Side-chain swaps in a minibinder for a SnoaL-like protein

The target, a SnoaL-like protein from Nocardioidaceae: MTPTTADRLALDDLVHRYTLLVDQRAFAAVGDLFTSDAELVLPDPPSSLQPTVEVLGREAVVTALGRLAGFAATFHAVVGRIADVDADRPDRATGRVACEAHHVSTADDGRAQDLTWYLHYDDEYALVDGRWLIARRALTIEVITTGPVRKVRS

The starting binder, 94 residues long: DWFAAMMLYFRFRGAVEEDGDADRARRLIRRFERFLREYKEQYRRDVERMRREGVDPREVERFIRNAERRIERLREQLEEMRRLLRRFEERQRR

Co-folded model of the target and the binder:
């Protein structure tokens, strides 16, 4: 079922808030985008590029995403998004998001490296107290690339 | 942590495949070995704590199974790193 215009705008805002807030290191605010009992399912690269590591509950999600603070920078680029509202449950929706997730770190020889995941989020959303929230997000990595980084904003 | 093993692995691949830097590759293997030892130690402490705190035995058993699976995956990754370095070093010799 096609979401209303208002639902599409709200779900689009939700998806972009996640990526912008993660890159800003506002992990508590990212937690507010999830339902209290939300599930985040992460891959375990390089051994598994499919969602295999279950993170249950808002607090655990915040802790898991907070590990991204170990990178010198992250940059999540949303490159595509669709969402559908459940015909039988208009307070539930699903989505699929295409994203390039860039992770910049410094190696022991001083060189900076970008490790990029070309990934999809498979999402379940719930309308809670008038707000769309993420109830479940599963990450599938399609491609991992690495490359040199010339400069990171200090 | 969740990212550490992945980062060490891909830095190792870059050292061998892009830079031909066997010394850095060897250092990265040693860092991976340290990470694996520390992960095992933390896992043992976590199980001990869970039992002391009276956590449901079914939950403790699930935690153990998940940790043992991850340890096995980490061991396999380490063995792959060792094989890749040996192959590289053999190609450098006559």
């Amino acid at each position: 079922m096609t979401p209303t215009t208002a639902d599409r705008l709200a779900l689009d805002d939700l998806v972009h808030r996640y990526t912008l807030l993660v890159d800003q290191r506002a992990f508590a605010a990212v937690g507010d985008l999830f339902t209290s009992d939300a599930e985040l399912v992460l891959p375990d690269p390089p051994s598994s590029l499919q969602p295999t590591v279950e993170v249950l509950g808002r607090e655990a999600v915040v802790t898991a995403l907070g590990r991204l603070a170990g990178f010198a920078a992250t940059f999540h680029a949303v490159v595509g998004r669709i969402a559908d509202v459940d015909a039988d449950r208009p307070d539930r929706a699903t989505g699929r998001v295409a994203c390039e997730a860039h992770h910049v770190s410094t190696a022991d020889d001083g060189r900076a490296q970008d490790l990029t995941w070309y990934l999809h989020y498979d999402d379940e959303y719930a309308l809670v107290d008038g707000r769309w929230l993420i109830a479940r997000r599963a990450l599938t990595i399609e491609v991992i690339t690495t490359g040199p980084v010339r400069k990171v904003r200090s | 942590d969740w990212f550490a093993a992945m980062m060490l692995y891909f830095r190792f691949r870059g050292a061998v495949e892009e830079d031909g830097d066997a010394d850095r590759a060897r250092r990265l293997i040693r860092r991976f070995e340290r990470f694996l030892r520390e992960y095992k130690e933390q896992y043992r402490r976590d199980v001990e704590r869970m039992r002391r705190e009276g956590v449901d035995p079914r939950e403790v058993e699930r935690f153990i199974r998940n940790a043992e699976r991850r340890i096995e995956r980490l061991r396999e990754q380490l063995e792959e790193m060792r094989r890749l370095l040996r192959r590289f070093e053999e190609r450098q010799r006559r």

At the site, the binder's first helix and the residues just before it lie against a largely nonpolar target surface that includes Pro45, Pro46, Leu68, Phe71, Leu115 and Trp117. Its third helix passes the target loop bearing Asp44, and its second approaches the loop bearing Asp108 and Arg111.

All structures and shifts in binding here are computed, and none has been checked by measurement. Each variant makes one swap in the incumbent, the best design so far, and is compared with it.

1. Q: Binder Arg24, in the second helix, sits near the like charge of target Arg111. What does Arg24Lys do? A: The modelled interaction is essentially unchanged, and the starting design remains the incumbent. Lysine is also positive and stays near Arg111, so any repulsion probably persists.

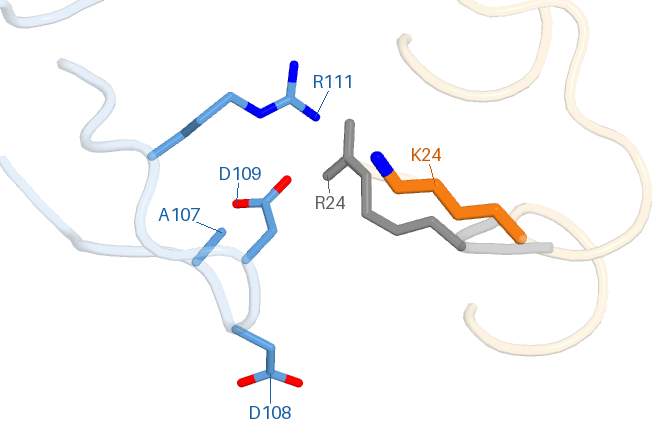
Arg24Lys near target Asp108, Asp109 and Arg111, with the old side chain gray, the new one orange and target residues blue. Here and below, any dashes link polar atoms that lie close in one sampled model; the discussion ignores those that don't recur across predictions.

2. Q: Binder Tyr9, in the first helix, rests against target Pro46. How does Tyr9Arg fare? A: The swap is computed to be unfavorable and is dropped. The variant cannot be placed reliably on the target. Aromatic rings stack well on proline, and a flexible, charged chain may be a poor substitute.

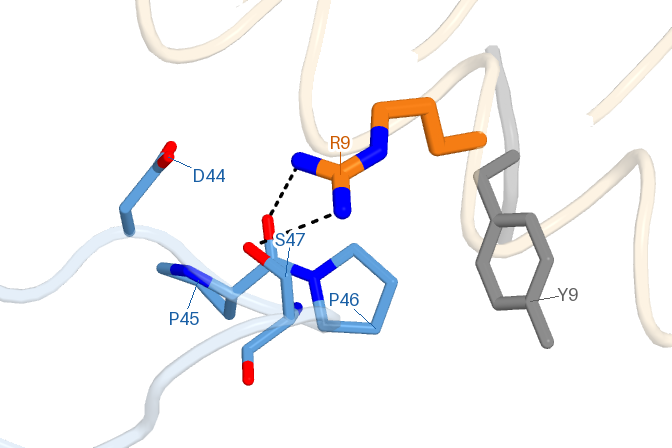
Tyr9Arg beside target Asp44, Pro45, Pro46 and Ser47.

3. Q: What if Arg24Asn removes the binder's positive charge near target Arg111? A: Predicted binding holds level, so the incumbent stays. Asn24 makes no lasting target contact. With lysine and asparagine both tolerated, the like-charge pairing seems to cost little.

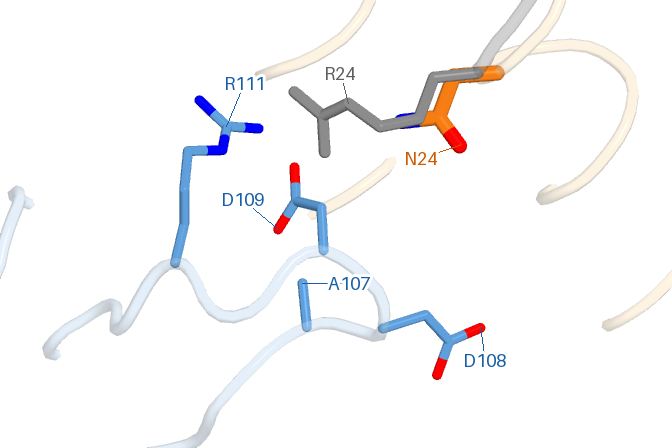
Arg24Asn near target Ala107, Asp108, Asp109 and Arg111.

4. Q: Binder Arg11, in the first helix, hydrogen-bonds to target Ser105 and the Thr106 backbone, and touches Ala107. What follows from Arg11Met? A: The modelled interaction gets weaker, and Arg11 is retained. No dependable pose emerges. Methionine's side chain cannot donate a hydrogen bond, which may matter on this polar edge of the site.

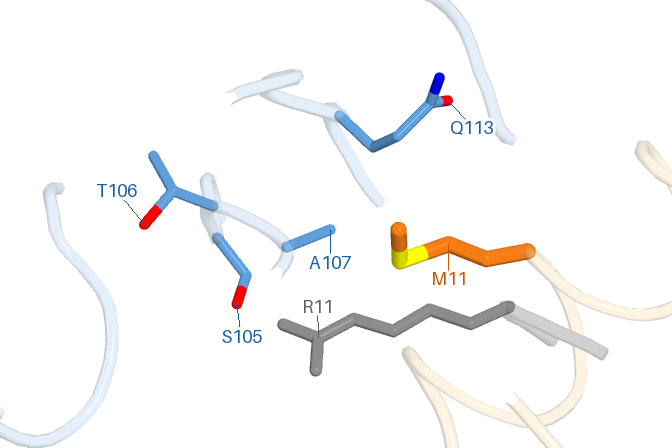
Arg11Met with target Ser105, Thr106, Ala107 and Gln113.

5. Q: Binder Asn66, in the third helix, has no stable contact with the target. Does Asn66Gln change anything? A: Yes, the modelled interaction gets stronger, and this variant becomes the incumbent. Gln66 lies against target Glu54 and hydrogen-bonds to its backbone. One extra methylene apparently brings the amide within reach of that strand.

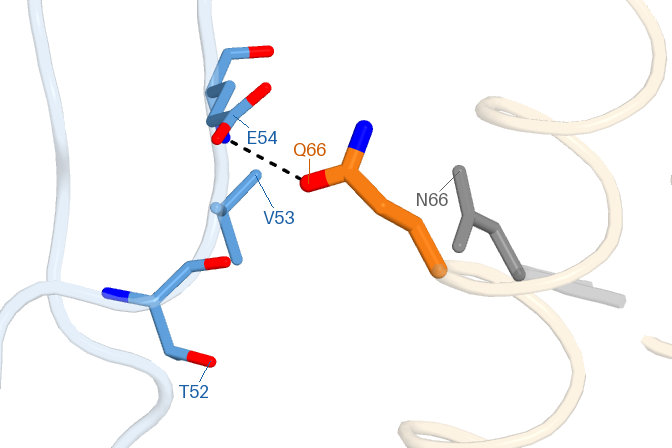
Asn66Gln beside target Thr52, Val53 and Glu54.

6. Q: Binder Arg70, also in the third helix, leans on target Asp44 and forms a salt bridge with it. How does Arg70His compare? A: It is computed to be strongly unfavorable and is discarded. Its placement on the target is uncertain. Histidine is shorter and mostly uncharged at neutral pH, so it probably cannot replace the salt bridge.

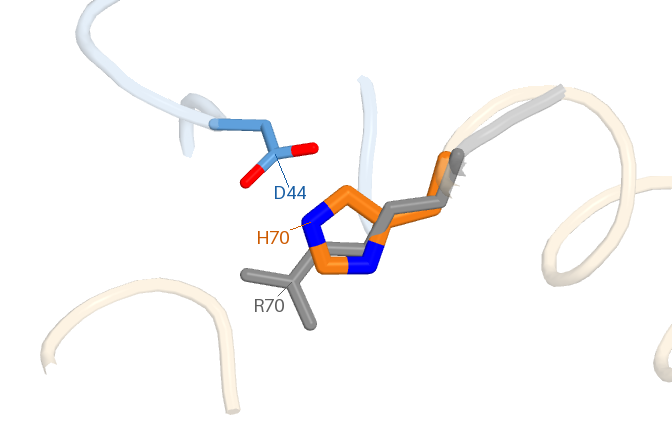
Arg70His near target Asp44, with the variant laid onto the earlier design's pose.

7. Q: Farther along that helix, binder Gln77 touches target Pro46. What comes of Gln77His? A: The modelled interaction weakens, leaving the incumbent in place. His77 touches both Pro46 and Ser47, but binder Trp2 and Gln66 lose their hydrogen bonds to the backbone of target Pro43 and Glu54, respectively. The bulkier ring may nudge the binder out of position.

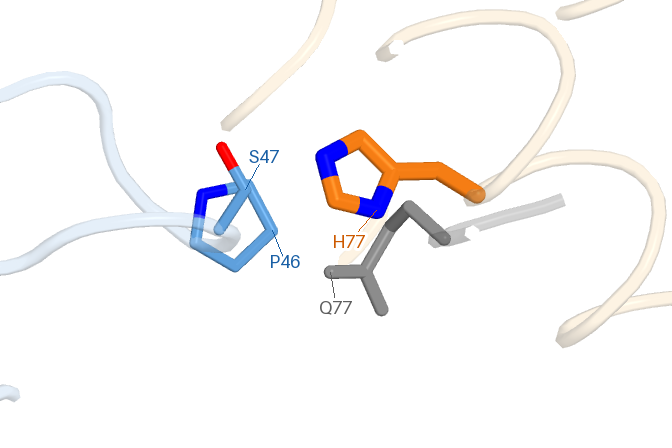
Gln77His against target Pro46 and Ser47.

8. Q: Can valine stand in for the binder's ring on target Pro46, as in Tyr9Val? A: The modelled interaction gets much weaker, so Tyr9 stays. No trustworthy pose is found. Valine is nonpolar but short, and less suited to a helix. Together with the arginine result, this suggests that the broad aromatic face matters.

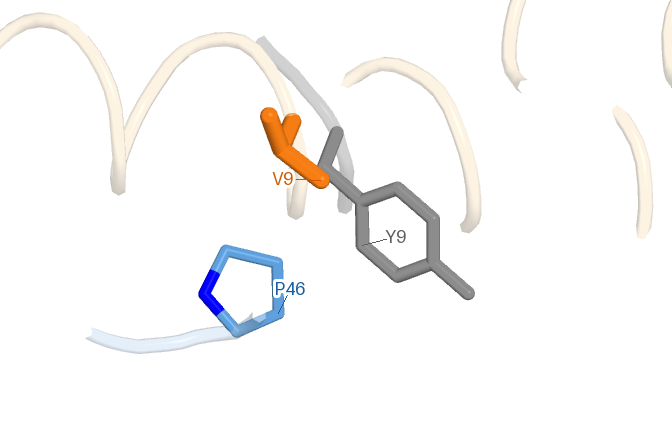
Tyr9Val beside target Pro46.

9. Q: What happens when Gln77Asp puts a short, acidic binder side chain at the contact with target Pro46? A: The swap is computed to be favorable and joins Gln66 in the new incumbent. Asp77 still touches Pro46, while binder Trp2 loses its hydrogen bond to target Pro43 and its contact with Trp117. These contacts do not explain the gain, though a compact side chain may fit the spot better.

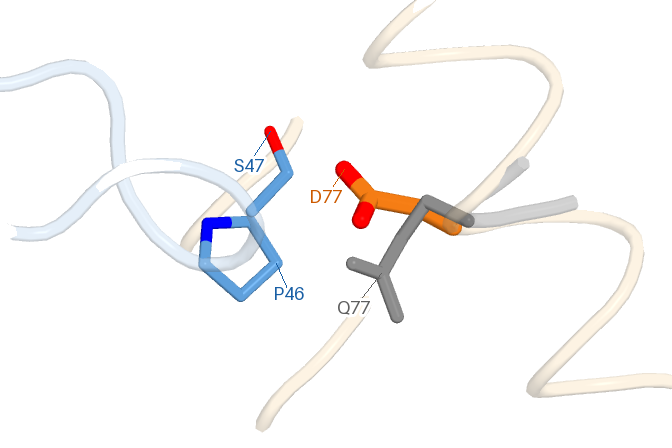
Gln77Asp against target Pro46 and Ser47.

10. Q: With Asp77 in place, binder Arg70 still touches target Asp44 and forms its salt bridge. What does Arg70His do in this setting? A: Predicted binding falls sharply, and the swap is rejected. His70 does hydrogen-bond to Asp44, but that appears to be a poor trade for a charge pair.

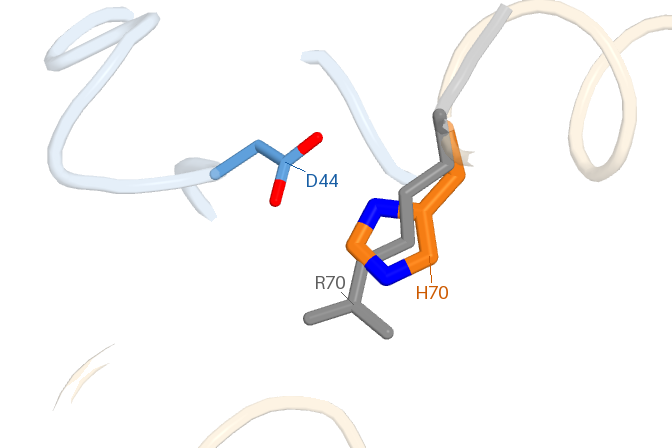
Arg70His beside target Asp44.

11. Q: Binder Arg11 now hydrogen-bonds to target Ser105 and touches Ala107. What is the effect of Arg11Trp? A: The modelled interaction strengthens, and Trp11 is carried forward. It lies against target Ala107 and Asp108 and hydrogen-bonds to Gln113. Binder Arg24 gains salt bridges to target Asp108 and Asp109, while binder Arg31 loses its bridge to Asp108. Unlike methionine, tryptophan offers a hydrogen-bond donor as well as a wide surface, a likely advantage, although the rearranged charges may contribute too.

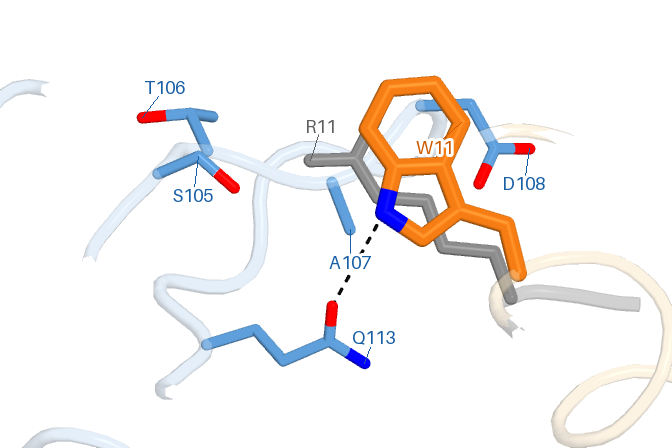
Arg11Trp with target Ser105, Thr106, Ala107, Asp108 and Gln113.

12. Q: Binder Arg31, in the second helix, now only grazes target Asp108. How does Arg31Lys turn out? A: It is computed to be unfavorable, and Arg31 stays. Lys31 forms a salt bridge with Asp108, but binder Trp11 loses its Asp108 contact and its hydrogen bond to Gln113, resting instead against target Arg111, Ala112 and Gln113. The new bridge may cost the tryptophan its better position.

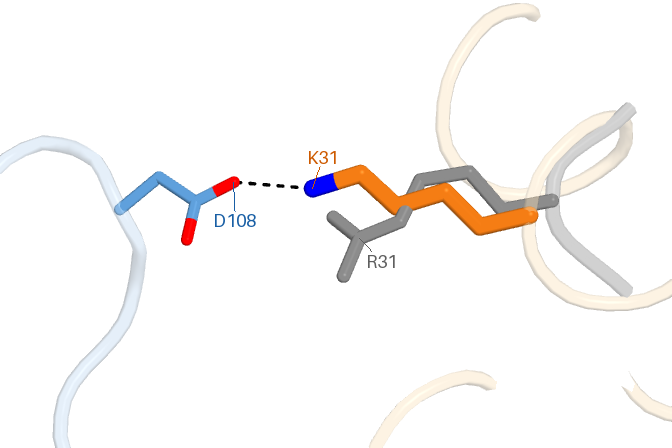
Arg31Lys beside target Asp108.

13. Q: In the incumbent carrying Trp11, binder Arg70 remains against target Asp44, joined by a salt bridge. What does Arg70His give here? A: A far weaker modelled interaction, so the arginine is kept. His70 again offers Asp44 a hydrogen bond in place of the bridge. The same result in three backgrounds points to a need for arginine's charge, its reach or both.

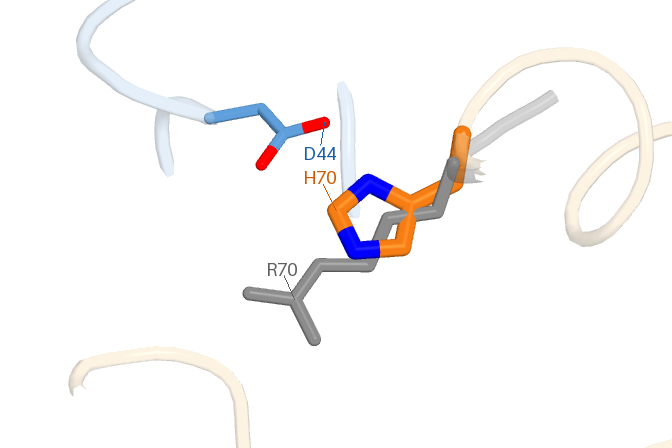
Arg70His next to target Asp44.

14. Q: Binder Met6, in the first helix, nestles among target Pro45, Leu115 and Trp117. How does the equally nonpolar Met6Ile perform? A: It is computed to be highly unfavorable and is not adopted. Ile6 reaches only Pro45, and binder Met7 loses touch with target Leu115. Isoleucine branches close to the backbone and probably cannot extend into the space that flexible methionine fills.

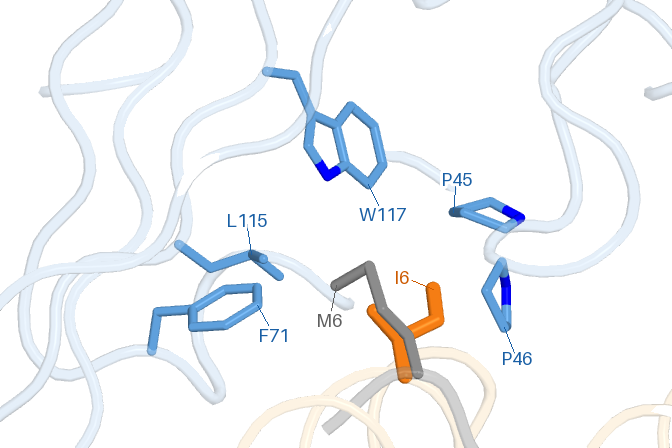
Met6Ile among target Pro45, Pro46, Phe71, Leu115 and Trp117.

15. Q: Binder Asp23, in the second helix, makes no consistent target contact. Does lengthening it through Asp23Glu matter? A: The modelled interaction stays about the same, as does the incumbent. Glu23 finds no steady partner either. Extra length presumably helps only when something lies within reach.

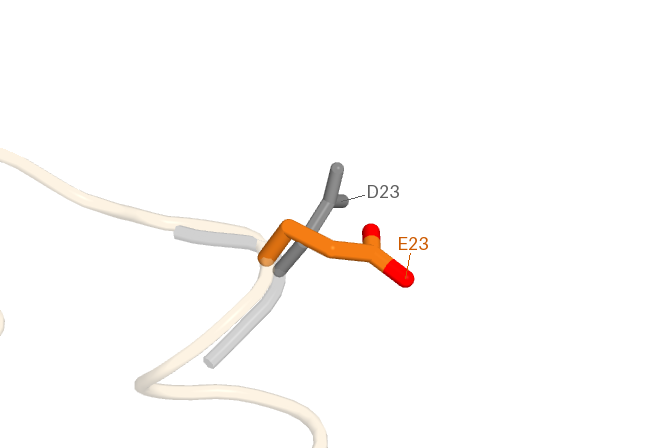
Asp23Glu, with no target residue close enough to be drawn.

16. Q: Binder Arg73, in the third helix, touches target Asp44 and Ser47 and forms a salt bridge with Asp44. What results from Arg73Asn? A: The swap is computed to be roughly neutral and is not carried forward. Asn73 hydrogen-bonds to Asp44 and keeps the Ser47 contact. A neutral partner may suffice here because binder Arg70 can still pair with the acid.

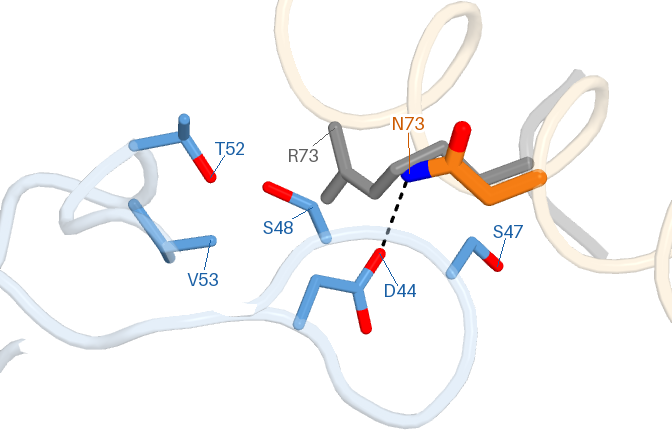
Arg73Asn near target Asp44, Ser47, Ser48, Thr52 and Val53.

17. Q: Binder Asp77 rests on target Pro46. Where does Asp77His lead? A: To a much weaker modelled interaction, so Asp77 remains. His77 adds a contact with target Ser47, but binder Met7 parts from target Leu115, and binder Trp11 from target Asp108. As in variant 7, the ring seems to win a local contact while disturbing distant ones.

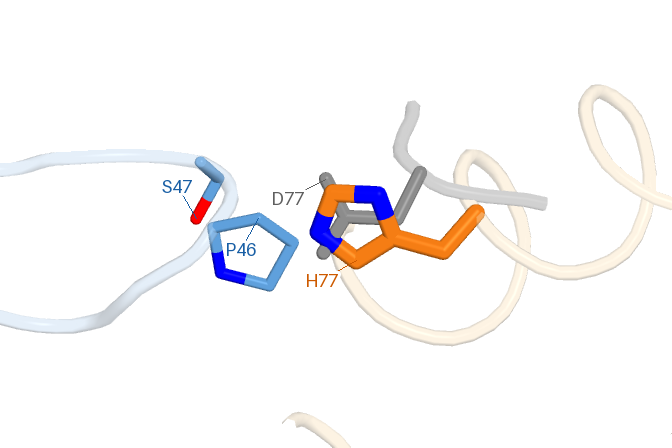
Asp77His against target Pro46 and Ser47.

The best design overall carries Arg11Trp, Asn66Gln and Gln77Asp. Its predicted interaction is far stronger than that of the starting binder, and its interface is modelled with confidence.

Its sequence: DWFAAMMLYFWFRGAVEEDGDADRARRLIRRFERFLREYKEQYRRDVERMRREGVDPREVERFIRQAERRIERLREDLEEMRRLLRRFEERQRR

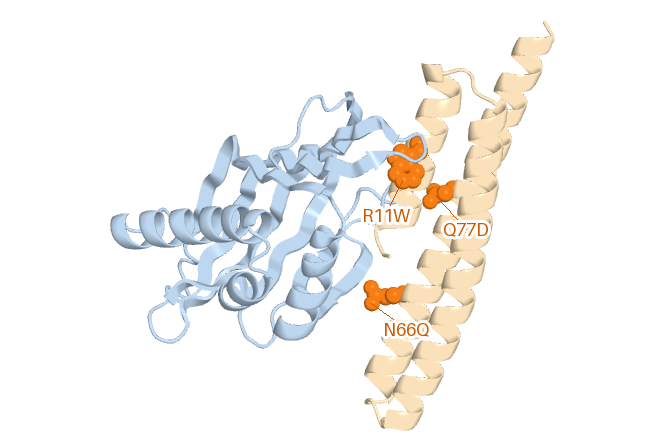
The whole final complex, with the target pale blue, the binder pale orange and the side chains that differ from the start as orange spheres.

Against this target, the predictions favor a first helix rich in large nonpolar side chains. Binder position 6 prefers long, flexible methionine, which reaches target Pro45, Leu115 and Trp117, and position 9 prefers tyrosine's ring on Pro46. Binder Phe3, Met7 and Phe10 cover more of this surface, though they were never swapped. At position 11, tryptophan does best of those tried, combining packing with a hydrogen bond to target Gln113.

On the binder's third helix, the predictions favor glutamine at 66 to reach the target's Glu54 backbone, arginine at 70 to pair with Asp44, and compact aspartate at 77 beside Pro46. Position 73 tolerates a neutral hydrogen-bond donor, and position 23 accepts either acid. Position 24 accepted lysine or asparagine, but only in tests made before its arginine gained salt bridges to target Asp108 and Asp109.

The computed results argue against isoleucine at binder position 6, valine or arginine at 9, methionine at 11, lysine at 31, and histidine at 70 or 77. They also suggest judging each new contact by what it costs elsewhere in the interface.